A binder to this site on the helix-turn-helix domain-containing protein from Microvirga faces a mixed chemical problem. The surface is mostly helical, with nonpolar side chains lying among acidic and basic ones. Covering nonpolar groups is generally favorable, but stripping water from nearby charges is costly unless they receive new partners.

Target sequence: MQIASSGGRRLRHAALAGRKLALETGRTVTRKELSAAARDAGKALDLRPAQRAVLSELVACWGEQEWERLLVWPSNDYFMTRTGLTERAIRRILRQLVDLQLVTPKDSPNGKRFAVKDLAGQVVDAFGFDLTPVYARRGDWAVMLLEQKQLREV

The binder is a nanobody with the starting sequence: QVQLVESGGGLVQAGASLRLSCAASGSLSGIEIYAMGWYRQAPGKQRELVAAIASSSGYTNYADSVKGRFTISRDRAKNMVYLQMNSLKPEDTAVYYCNFPYYYRGGGGSSWGQGTQVTVSS

Modelled complex:
């Protein structure tokens, strides 16, 4: 799949993907559950190895907090160190993951990614990526994987 | 532990319709059923997927042999899944099972129910 947008975001997908995704209130999403969802998404969408690596590193940042959104805030340098990819490749791949509706960006005014913490050191807000779509869409991955298994067995 | 009960099967003539139901009950604490599927197994054959539906989005998949004739649906509030089977053919004869992939404590677990027999005579 080639992303044809030049010089900016294509809003066509973002406008159509504005539906709200919800998590079960009062439940902690574990890293194991999120990793399983990300692996299934990678298989269901036939993600390229570099895309799977970046998605996996996004999941690795998850701190297992009890709130409605699965926010992480890794820097591009974090991804470069962990994956060995160039910064240009990281930016391209992150944009691709957003376009595939696997993650949602939550941008700060200057584009930097960080957490906001209270006096007790608890994260109360963050700017980076919301991983909720990859988790909330688990049913879609499951149905797609069942379809793929059926085709291989024919 | 989730218990599955299929119902709605029977003996019918070719061209007839049947509606299958599957109820999930038992202890659902800590379990999220995020997809639901119908399978069938004819004598001497392997169990095959007939239809699947994603619980939240309603995204569906059907086996080619049943497209246009069968419709899967669900009622999330009642934890029910249905299979409407129209224009039945003798080759649809099988025991039909439902199955719910779910995620709980280290992976999805699935249990099979007793199934419901569908027999289509020519």
């Amino acid at each position: 799949m080639q992303i044809a947008s030049s010089g900016g975001r294509r809003l066509r997908h973002a406008a159509l993907a504005g539906r709200k995704l919800a998590l079960e209130t009062g439940r902690t999403v574990t890293r194991k559950e999120l990793s399983a969802a990300a692996r299934d998404a990678g298989k269901a969408l036939d993600l390229r190895p570099a895309q799977r690596a970046v998605l996996s590193e996004l999941v690795a940042c998850w701190g297992e907090q009890e709130w409605e959104r699965l926010l992480v805030w890794p820097s591009n340098d974090y991804f470069m160190t962990r994956t060995g990819l160039t910064e240009r490749a990281i930016r391209r791949i992150l944009r691709q993951l957003v376009d595939l509706q696997l993650v949602t960006p939550k941008d700060s005014p200057n584009g930097k990614r960080f957490a906001v913490k209270d006096l007790a050191g608890q994260v109360v807000d963050a700017f980076g990526f919301d991983l909720t779509p990859v988790y909330a869409r688990r049913g879609d991955w499951a149905v797609m994987l069942l379809e793929q298994k059926q085709l291989r067995e024919v | 532990q989730v218990q599955l009960v299929e119902s709605g099967g029977g003996l019918v003539q070719a061209g007839a319709s049947l509606r299958l139901s599957c109820a999930a009950s038992g202890s659902l604490s800590g379990i999220e059923i995020y997809a639901m599927g119908w399978y069938r197994q004819a004598p001497g054959k392997q169990r095959e997927l007939v239809a699947a539906i994603a619980s939240s989005s309603g995204y569906t998949n059907y086996a080619d042999s049943v497209k246009g004739r069968f419709t899967i649906s669900r009622d999330r509030a009642k934890n029910m899944v249905y299979l409407q089977m129209n224009s039945l053919k003798p080759e649809d004869t099988a025991v039909y099972y439902c199955n719910f992939p779910y995620y709980y404590r280290g992976g999805g677990g699935s249990s099979w129910g007793q199934g419901t027999q569908v027999t289509v005579s020519s």

Each chain is numbered sequentially, with no antibody numbering scheme. Edits are always to the binder, and target residues are identified as such. All structures and effects of edits are inferred from computational predictions, not measured.

## Mutant 1: positions 32 and 35

Changing E to Y at position 32 and A to F at position 35, both in CDR1, is predicted to be severely damaging. In the starting design, E32 forms a salt bridge with target R138, while A35 grazes target G139, A142 and V143. The mutant cannot be placed reliably. Lost charge pairing or crowding by the phenyl ring could each be responsible.

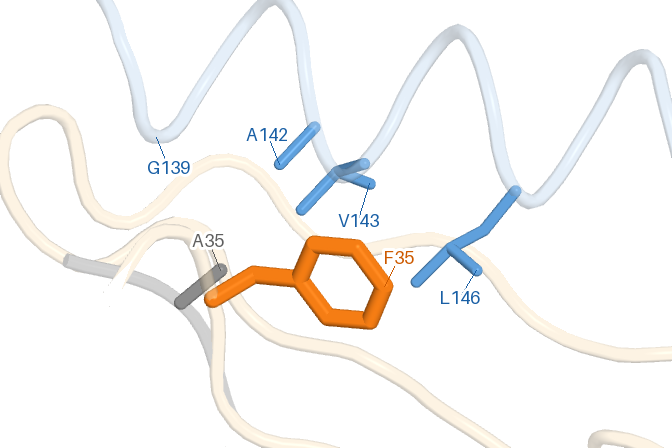
A to F at position 35 is overlaid on the earlier pose, with the old side chain gray, the new one orange, and target G139, A142, V143 and L146 blue. Only one of the repeated predictions is pictured each time, with dashes for its possible hydrogen bonds; the text goes by what most predictions agree on, which may be fewer bonds.

## Mutant 2: position 59

With Y to S at position 59 in CDR2, the modelled interface deteriorates sharply. Y59 lies against target V143 and M144 and hydrogen bonds to target E147. Serine keeps a hydroxyl but lacks the ring's reach and nonpolar surface, which may explain why no dependable pose emerges.

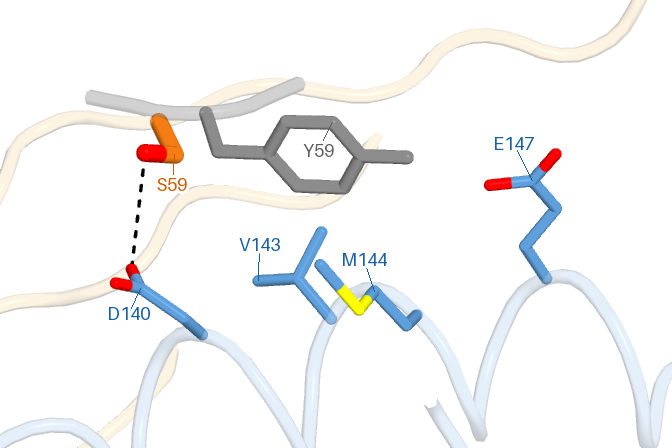
Y to S at position 59 appears with target D140, V143, M144 and E147.

## Mutant 3: position 34

The CDR1 edit Y to T at position 34 is predicted to weaken binding greatly. Tyrosine covers target R138, G139 and A142, whereas threonine hardly reaches them. A broad ring probably suits the shallow surface left by glycine and alanine. New packing between binder Y103 and target R138 does not compensate.

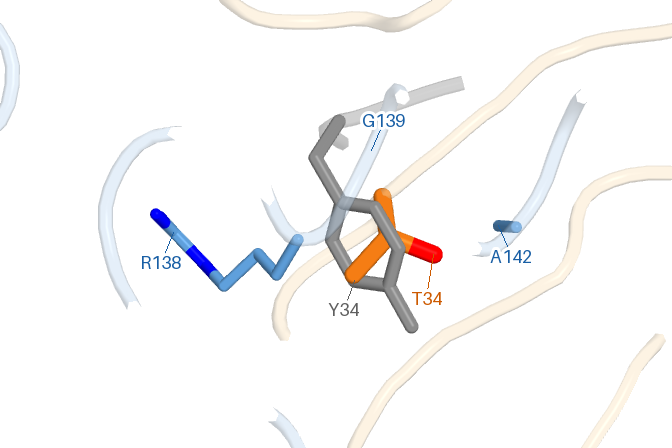
Y to T at position 34 appears with target R138, G139 and A142.

## Mutant 4: positions 32, 57, 61 and 107

Together, E to D at position 32, S to T at position 57, N to R at position 61 and G to N at position 107 are predicted to be advantageous. All four are carried forward in the running best.

In a shifted pose, the shorter D32 keeps the salt bridge to target R138, adds one to target R27 and hydrogen bonds to target Y135, though it approaches the like charge of target E24. In CDR2, T57 retains serine's hydrogen bond to target D140 and adds packing against target R137 and D140. Where N61 simply rests on target E147, R61 forms a salt bridge and also reaches target V143. In CDR3, N107 hydrogen bonds to target K32, where glycine has no steady partner. Better charge pairing plausibly contributes, but no edit can be credited alone.

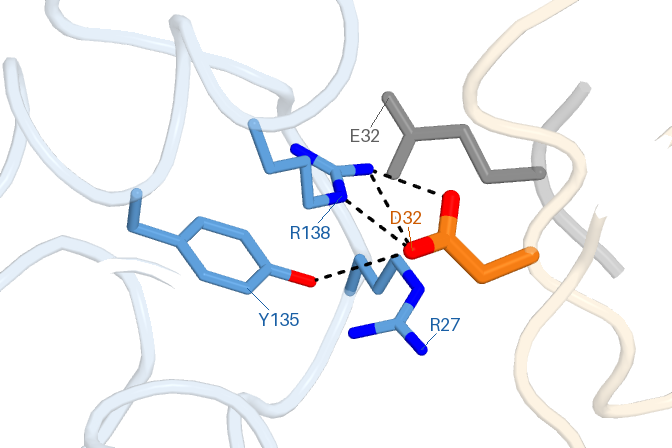
E to D at position 32 appears with target R27, Y135 and R138.

## Mutant 5: positions 32, 52, 59 and 103

This mutant combines D to T at position 32, A to D at position 52, Y to F at position 59 and Y to K at position 103, and is predicted to be very harmful. Its placement is uncertain, so only the old contacts offer clues. Threonine cannot reproduce D32's salt bridges, and aspartate puts a charge where A52 meets nonpolar target V143. Position 59 loses its hydroxyl, and position 103 loses the ring resting on target E33 and A36.

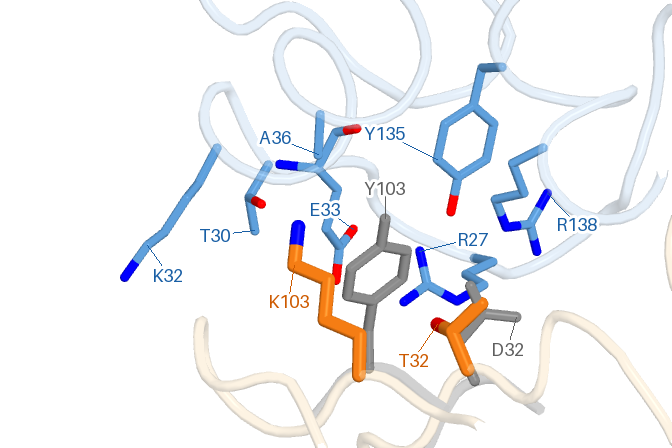
Y to K at position 103 and D to T at position 32 are overlaid on the earlier pose with target R27, E33, A36 and R138.

## Mutant 6: positions 35 and 107

Pairing A to R at position 35 with N to Q at position 107 makes the modelled interface deteriorate badly. No trustworthy pose results. Arginine may be too large for alanine's place beside target A142 and V143, and lengthening N107 may disturb its hydrogen bond to target K32.

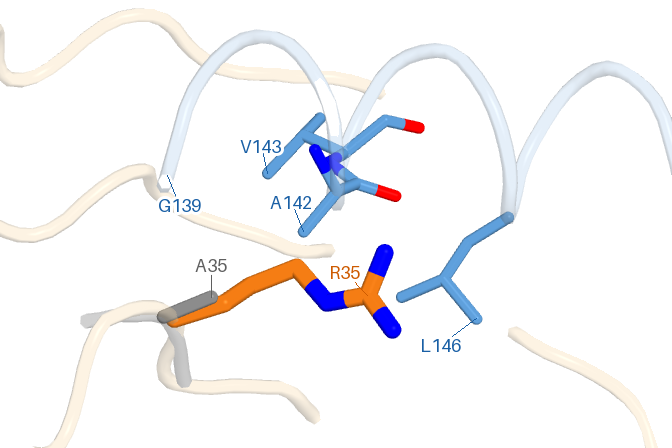
A to R at position 35 is overlaid on the earlier pose with target G139, A142, V143 and L146.

## Mutant 7: positions 35 and 106

The edits A to I at position 35 and G to A at position 106 are predicted to weaken binding substantially. I35 now packs against target A142 and V143, and A106 against target K32 and E33. However, the pose shifts, and target E33 loses both its hydrogen bond from the backbone at 106 and its packing with binder Y103. Each larger residue at 35 accompanies a poor result, suggesting limited room, although none is tested alone.

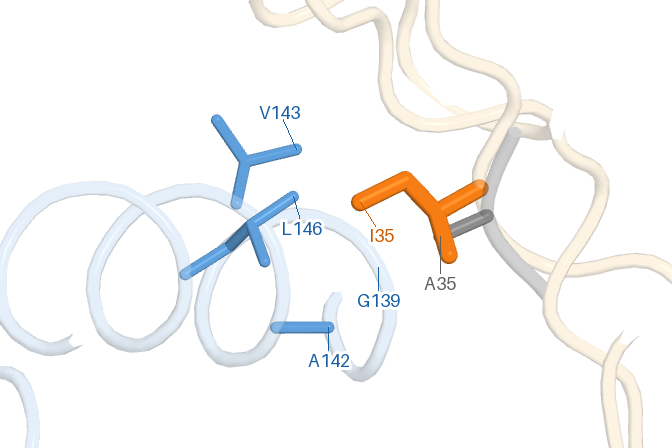
A to I at position 35 appears with target G139, A142, V143 and L146.

## Mutant 8: positions 57 and 103

Reverting T to S at position 57 while changing Y to F at position 103 is predicted to be highly damaging. The binder shifts, leaving position 57 without its hold on target R137 and D140, and position 103 without target E33 and A36. Only a methyl and a hydroxyl are removed, so either or both may help set the pose.

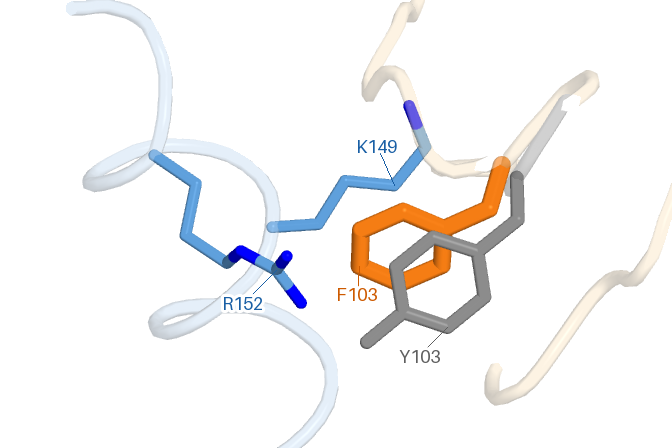
Y to F at position 103 appears with target K149 and R152, the old binder overlaid on the new pose.

## Mutant 9: position 57

After T to I at position 57, the modelled interface deteriorates severely, and the binder has no reliable placement. Isoleucine is branched like threonine but cannot donate the side-chain hydrogen bond to target D140. Since serine can also make that bond, a small hydroxyl-bearing residue seems to suit this charged spot.

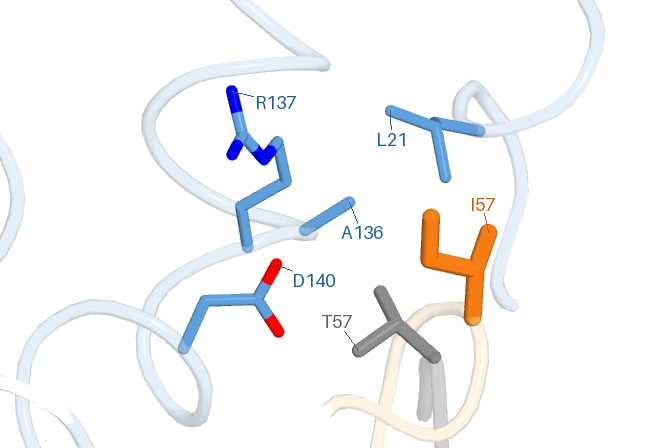
T to I at position 57 is overlaid on the earlier pose with target L21, A136, R137 and D140.

## Mutant 10: position 60

Changing T to Y at position 60 in CDR2 is predicted to be helpful, and Y60 joins the running best. Both residues only brush target V143, so their own contacts do not explain the gain. Binder Y103 gains packing against target R138, which may point to an indirect effect.

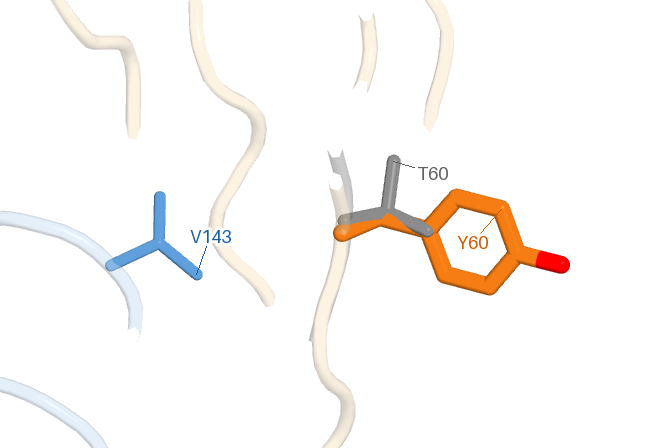
T to Y at position 60 appears with target V143.

## Mutant 11: position 32

On its own, D to Y at position 32 is predicted to weaken binding. In a shifted pose, tyrosine lies against target E24, R27 and R138 and hydrogen bonds to the last, but aspartate's salt bridges to the arginines disappear. Negative charge appears more valuable here than added surface.

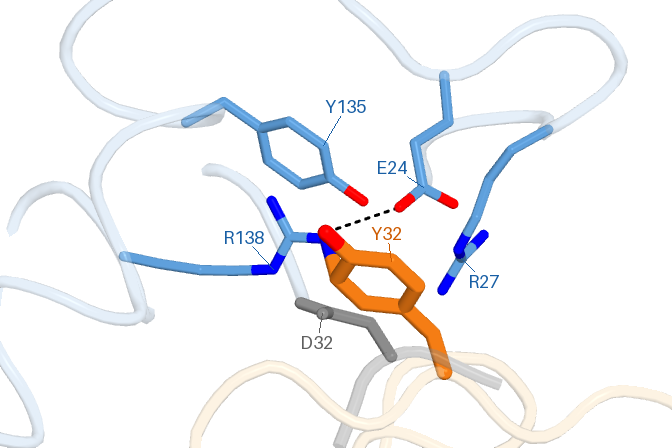
D to Y at position 32 appears with target E24, R27, Y135 and R138.

## Mutant 12: positions 61 and 103

Combining R to Y at position 61 with Y to N at position 103 is predicted to be strongly harmful. The first edit removes the charge paired with target E147, and the second removes the ring contacting target E33, A36 and R138. No convincing pose remains, and the two effects cannot be separated.

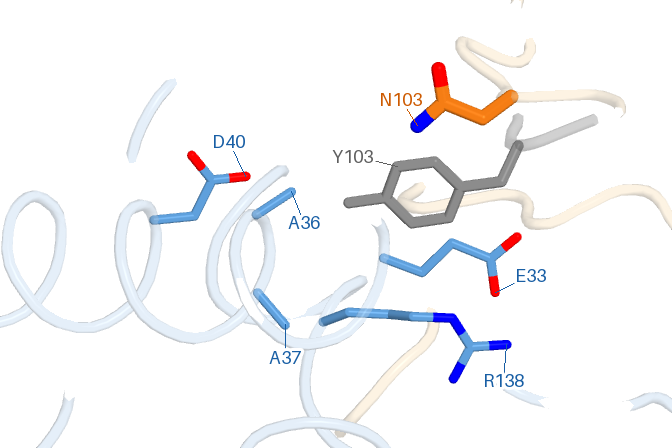
Y to N at position 103 is overlaid on the earlier pose with target E33, A36 and R138.

## Mutant 13: positions 34, 53, 54 and 57

With Y to H at position 34, I to L at position 53, A to V at position 54 and T to N at position 57, the modelled interface deteriorates greatly. The binder sits differently. H34 leaves the patch around target G139 to hydrogen bond with target D40, and L53 has no lasting contact. V54 trades target D140 for A142, while N57 rests on target R138 without threonine's bond to target D140. These new contacts apparently substitute poorly for the old ones.

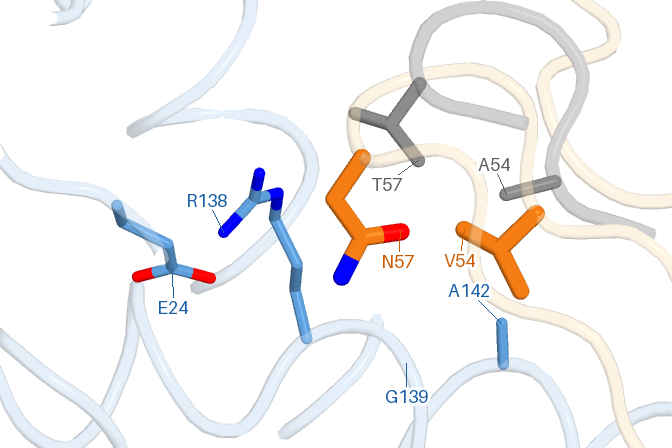
T to N at position 57 and A to V at position 54 appear with target R138, G139 and A142, the old binder overlaid on the new pose.

## Mutant 14: positions 53 and 103

Introducing I to H at position 53 and Y to F at position 103 is predicted to be very damaging. Position 53 still skims target V143, and F103 keeps tyrosine's packing partners. Yet the pose shifts, binder G106 and N107 lose their hydrogen bonds to target E33 and K32, and binder D32 nears the negative target E33. The cost may lie in these indirect changes.

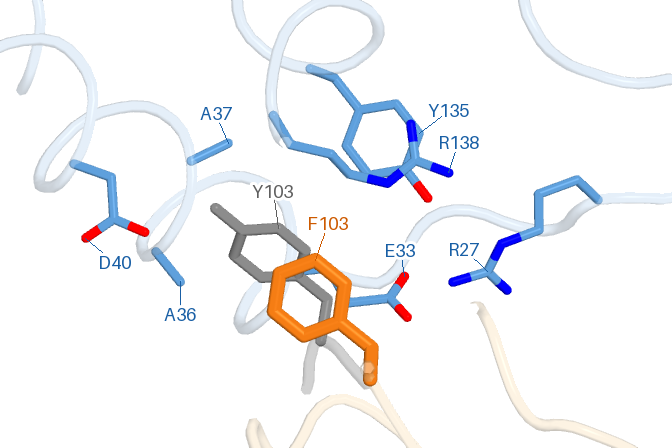
Y to F at position 103 appears with target E33, A36 and R138.

## Mutant 15: positions 101 and 108

With two CDR3 edits, P to H at position 101 and G to Y at position 108, the modelled interface improves, and both enter the running best. Neither old residue has a steady target contact. H101 now packs against target L146 and Y108 against target A36, while the binder's G106 backbone gains a hydrogen bond to target K32. Covering nonpolar surface with rings may outweigh the accompanying losses, including Y103's packing with target A36 and R138, though neither edit is isolated.

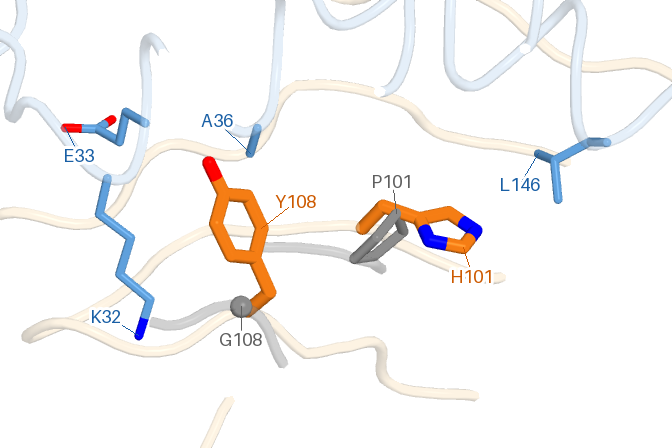
G to Y at position 108 and P to H at position 101 appear with target K32, E33, A36 and L146.

## Mutant 16: position 106

The edit G to R at position 106 is predicted to be tolerated, with essentially no change, and is not carried forward. Both residues hydrogen bond to target K32 through the backbone, which probably explains why the added side chain matters little.

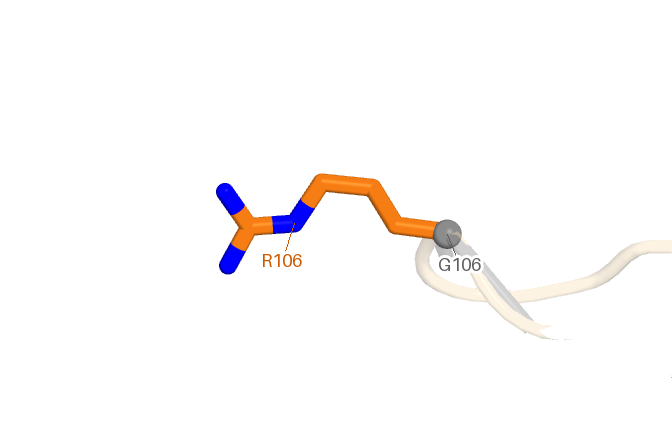
G to R at position 106 appears with no target residue near enough to draw.

## Mutant 17: positions 54, 60, 103 and 108

Taken together, A to R at position 54, Y to R at position 60, Y to I at position 103 and Y to Q at position 108 are predicted to weaken binding drastically. The pose is unresolved. Arginine may not fit where A54 meets target G139 and D140. Also removed are the Y60 ring, Y103's hydrogen bond to target T30 and the Y108 ring on target A36, so the cause is ambiguous.

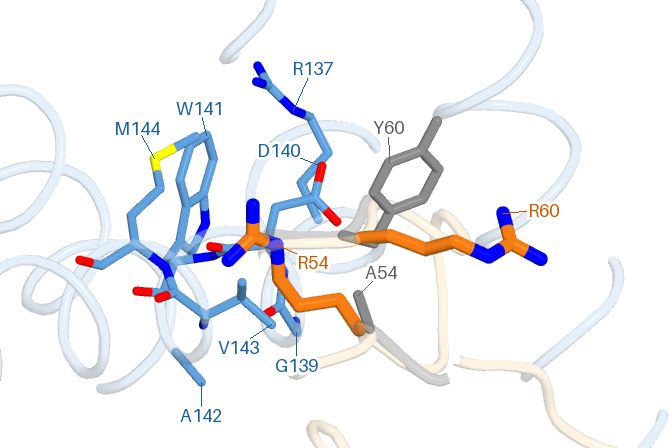
A to R at position 54 and Y to R at position 60 are overlaid on the earlier pose with target G139, D140 and V143.

## Mutant 18: positions 34 and 59

Changing Y to H at position 34 and Y to K at position 59 is predicted to be harmful. H34 retains target R138 but loses target G139 and A142. K59 keeps target D140, gives up target V143 and M144, and brings positive charge near target R137. Reduced nonpolar coverage seems to outweigh new hydrogen bonds from binder S56 to the backbone of target A136 and from binder Y108 to target D40.

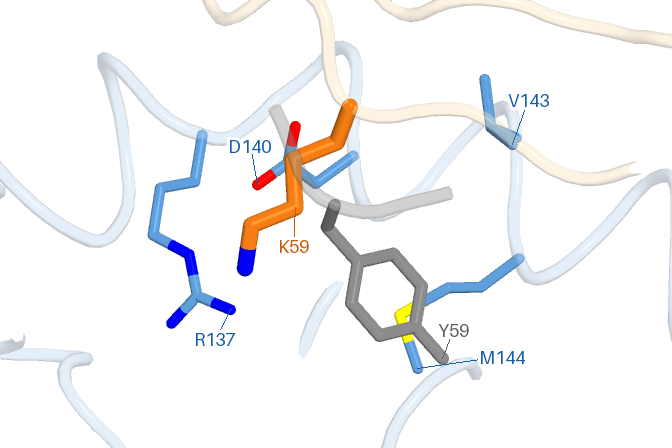
Y to K at position 59 appears with target R137, D140, V143 and M144.

## What the predictions favor

The overall best is mutant 15, which also carries the edits of mutants 4 and 10. Its modelled interface is confidently placed and greatly improved over the start.

Final sequence: QVQLVESGGGLVQAGASLRLSCAASGSLSGIDIYAMGWYRQAPGKQRELVAAIASSTGYYRYADSVKGRFTISRDRAKNMVYLQMNSLKPEDTAVYYCNFHYYYRGNYGSSWGQGTQVTVSS

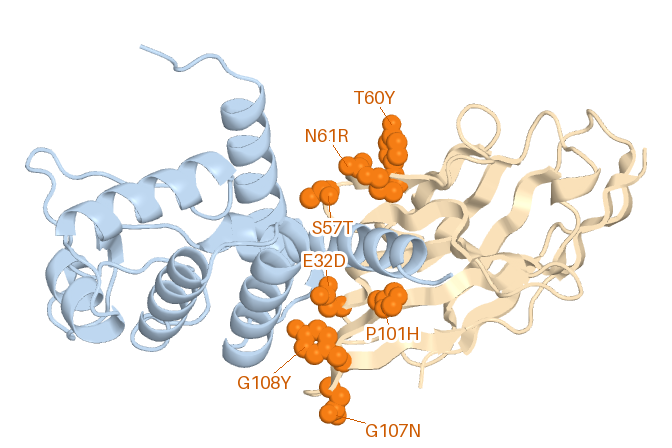
The whole final complex shows the target in pale blue, the binder in pale orange, and side chains differing from the start as orange spheres.

The predictions favor a binder that covers the target helix from G139 to L146 with rings and small side chains. Binder Y34 and Y59 have the clearest support, since shrinking either alone is very costly. Alanines at 35, 52 and 54 appear to suit the close approach, and framework L49 contacts target L146 and Q150. In CDR3, H101, Y103 and Y108 extend the coverage, although the evidence for these and for the alanines comes from combined edits.

Around that patch, the predictions favor matched polar chemistry: an acid at 32 for target R27 and R138, a small hydroxyl-bearing residue at 57 for target D140, and probably arginine at 61 for target E147. Framework R76 pairs with target E24, and tyrosine is preferred at 60 for reasons that remain unclear. They argue against removing the charge at 32, making 57 nonpolar, shrinking the rings at 34 and 59 and, less certainly, enlarging 35 or replacing Y103.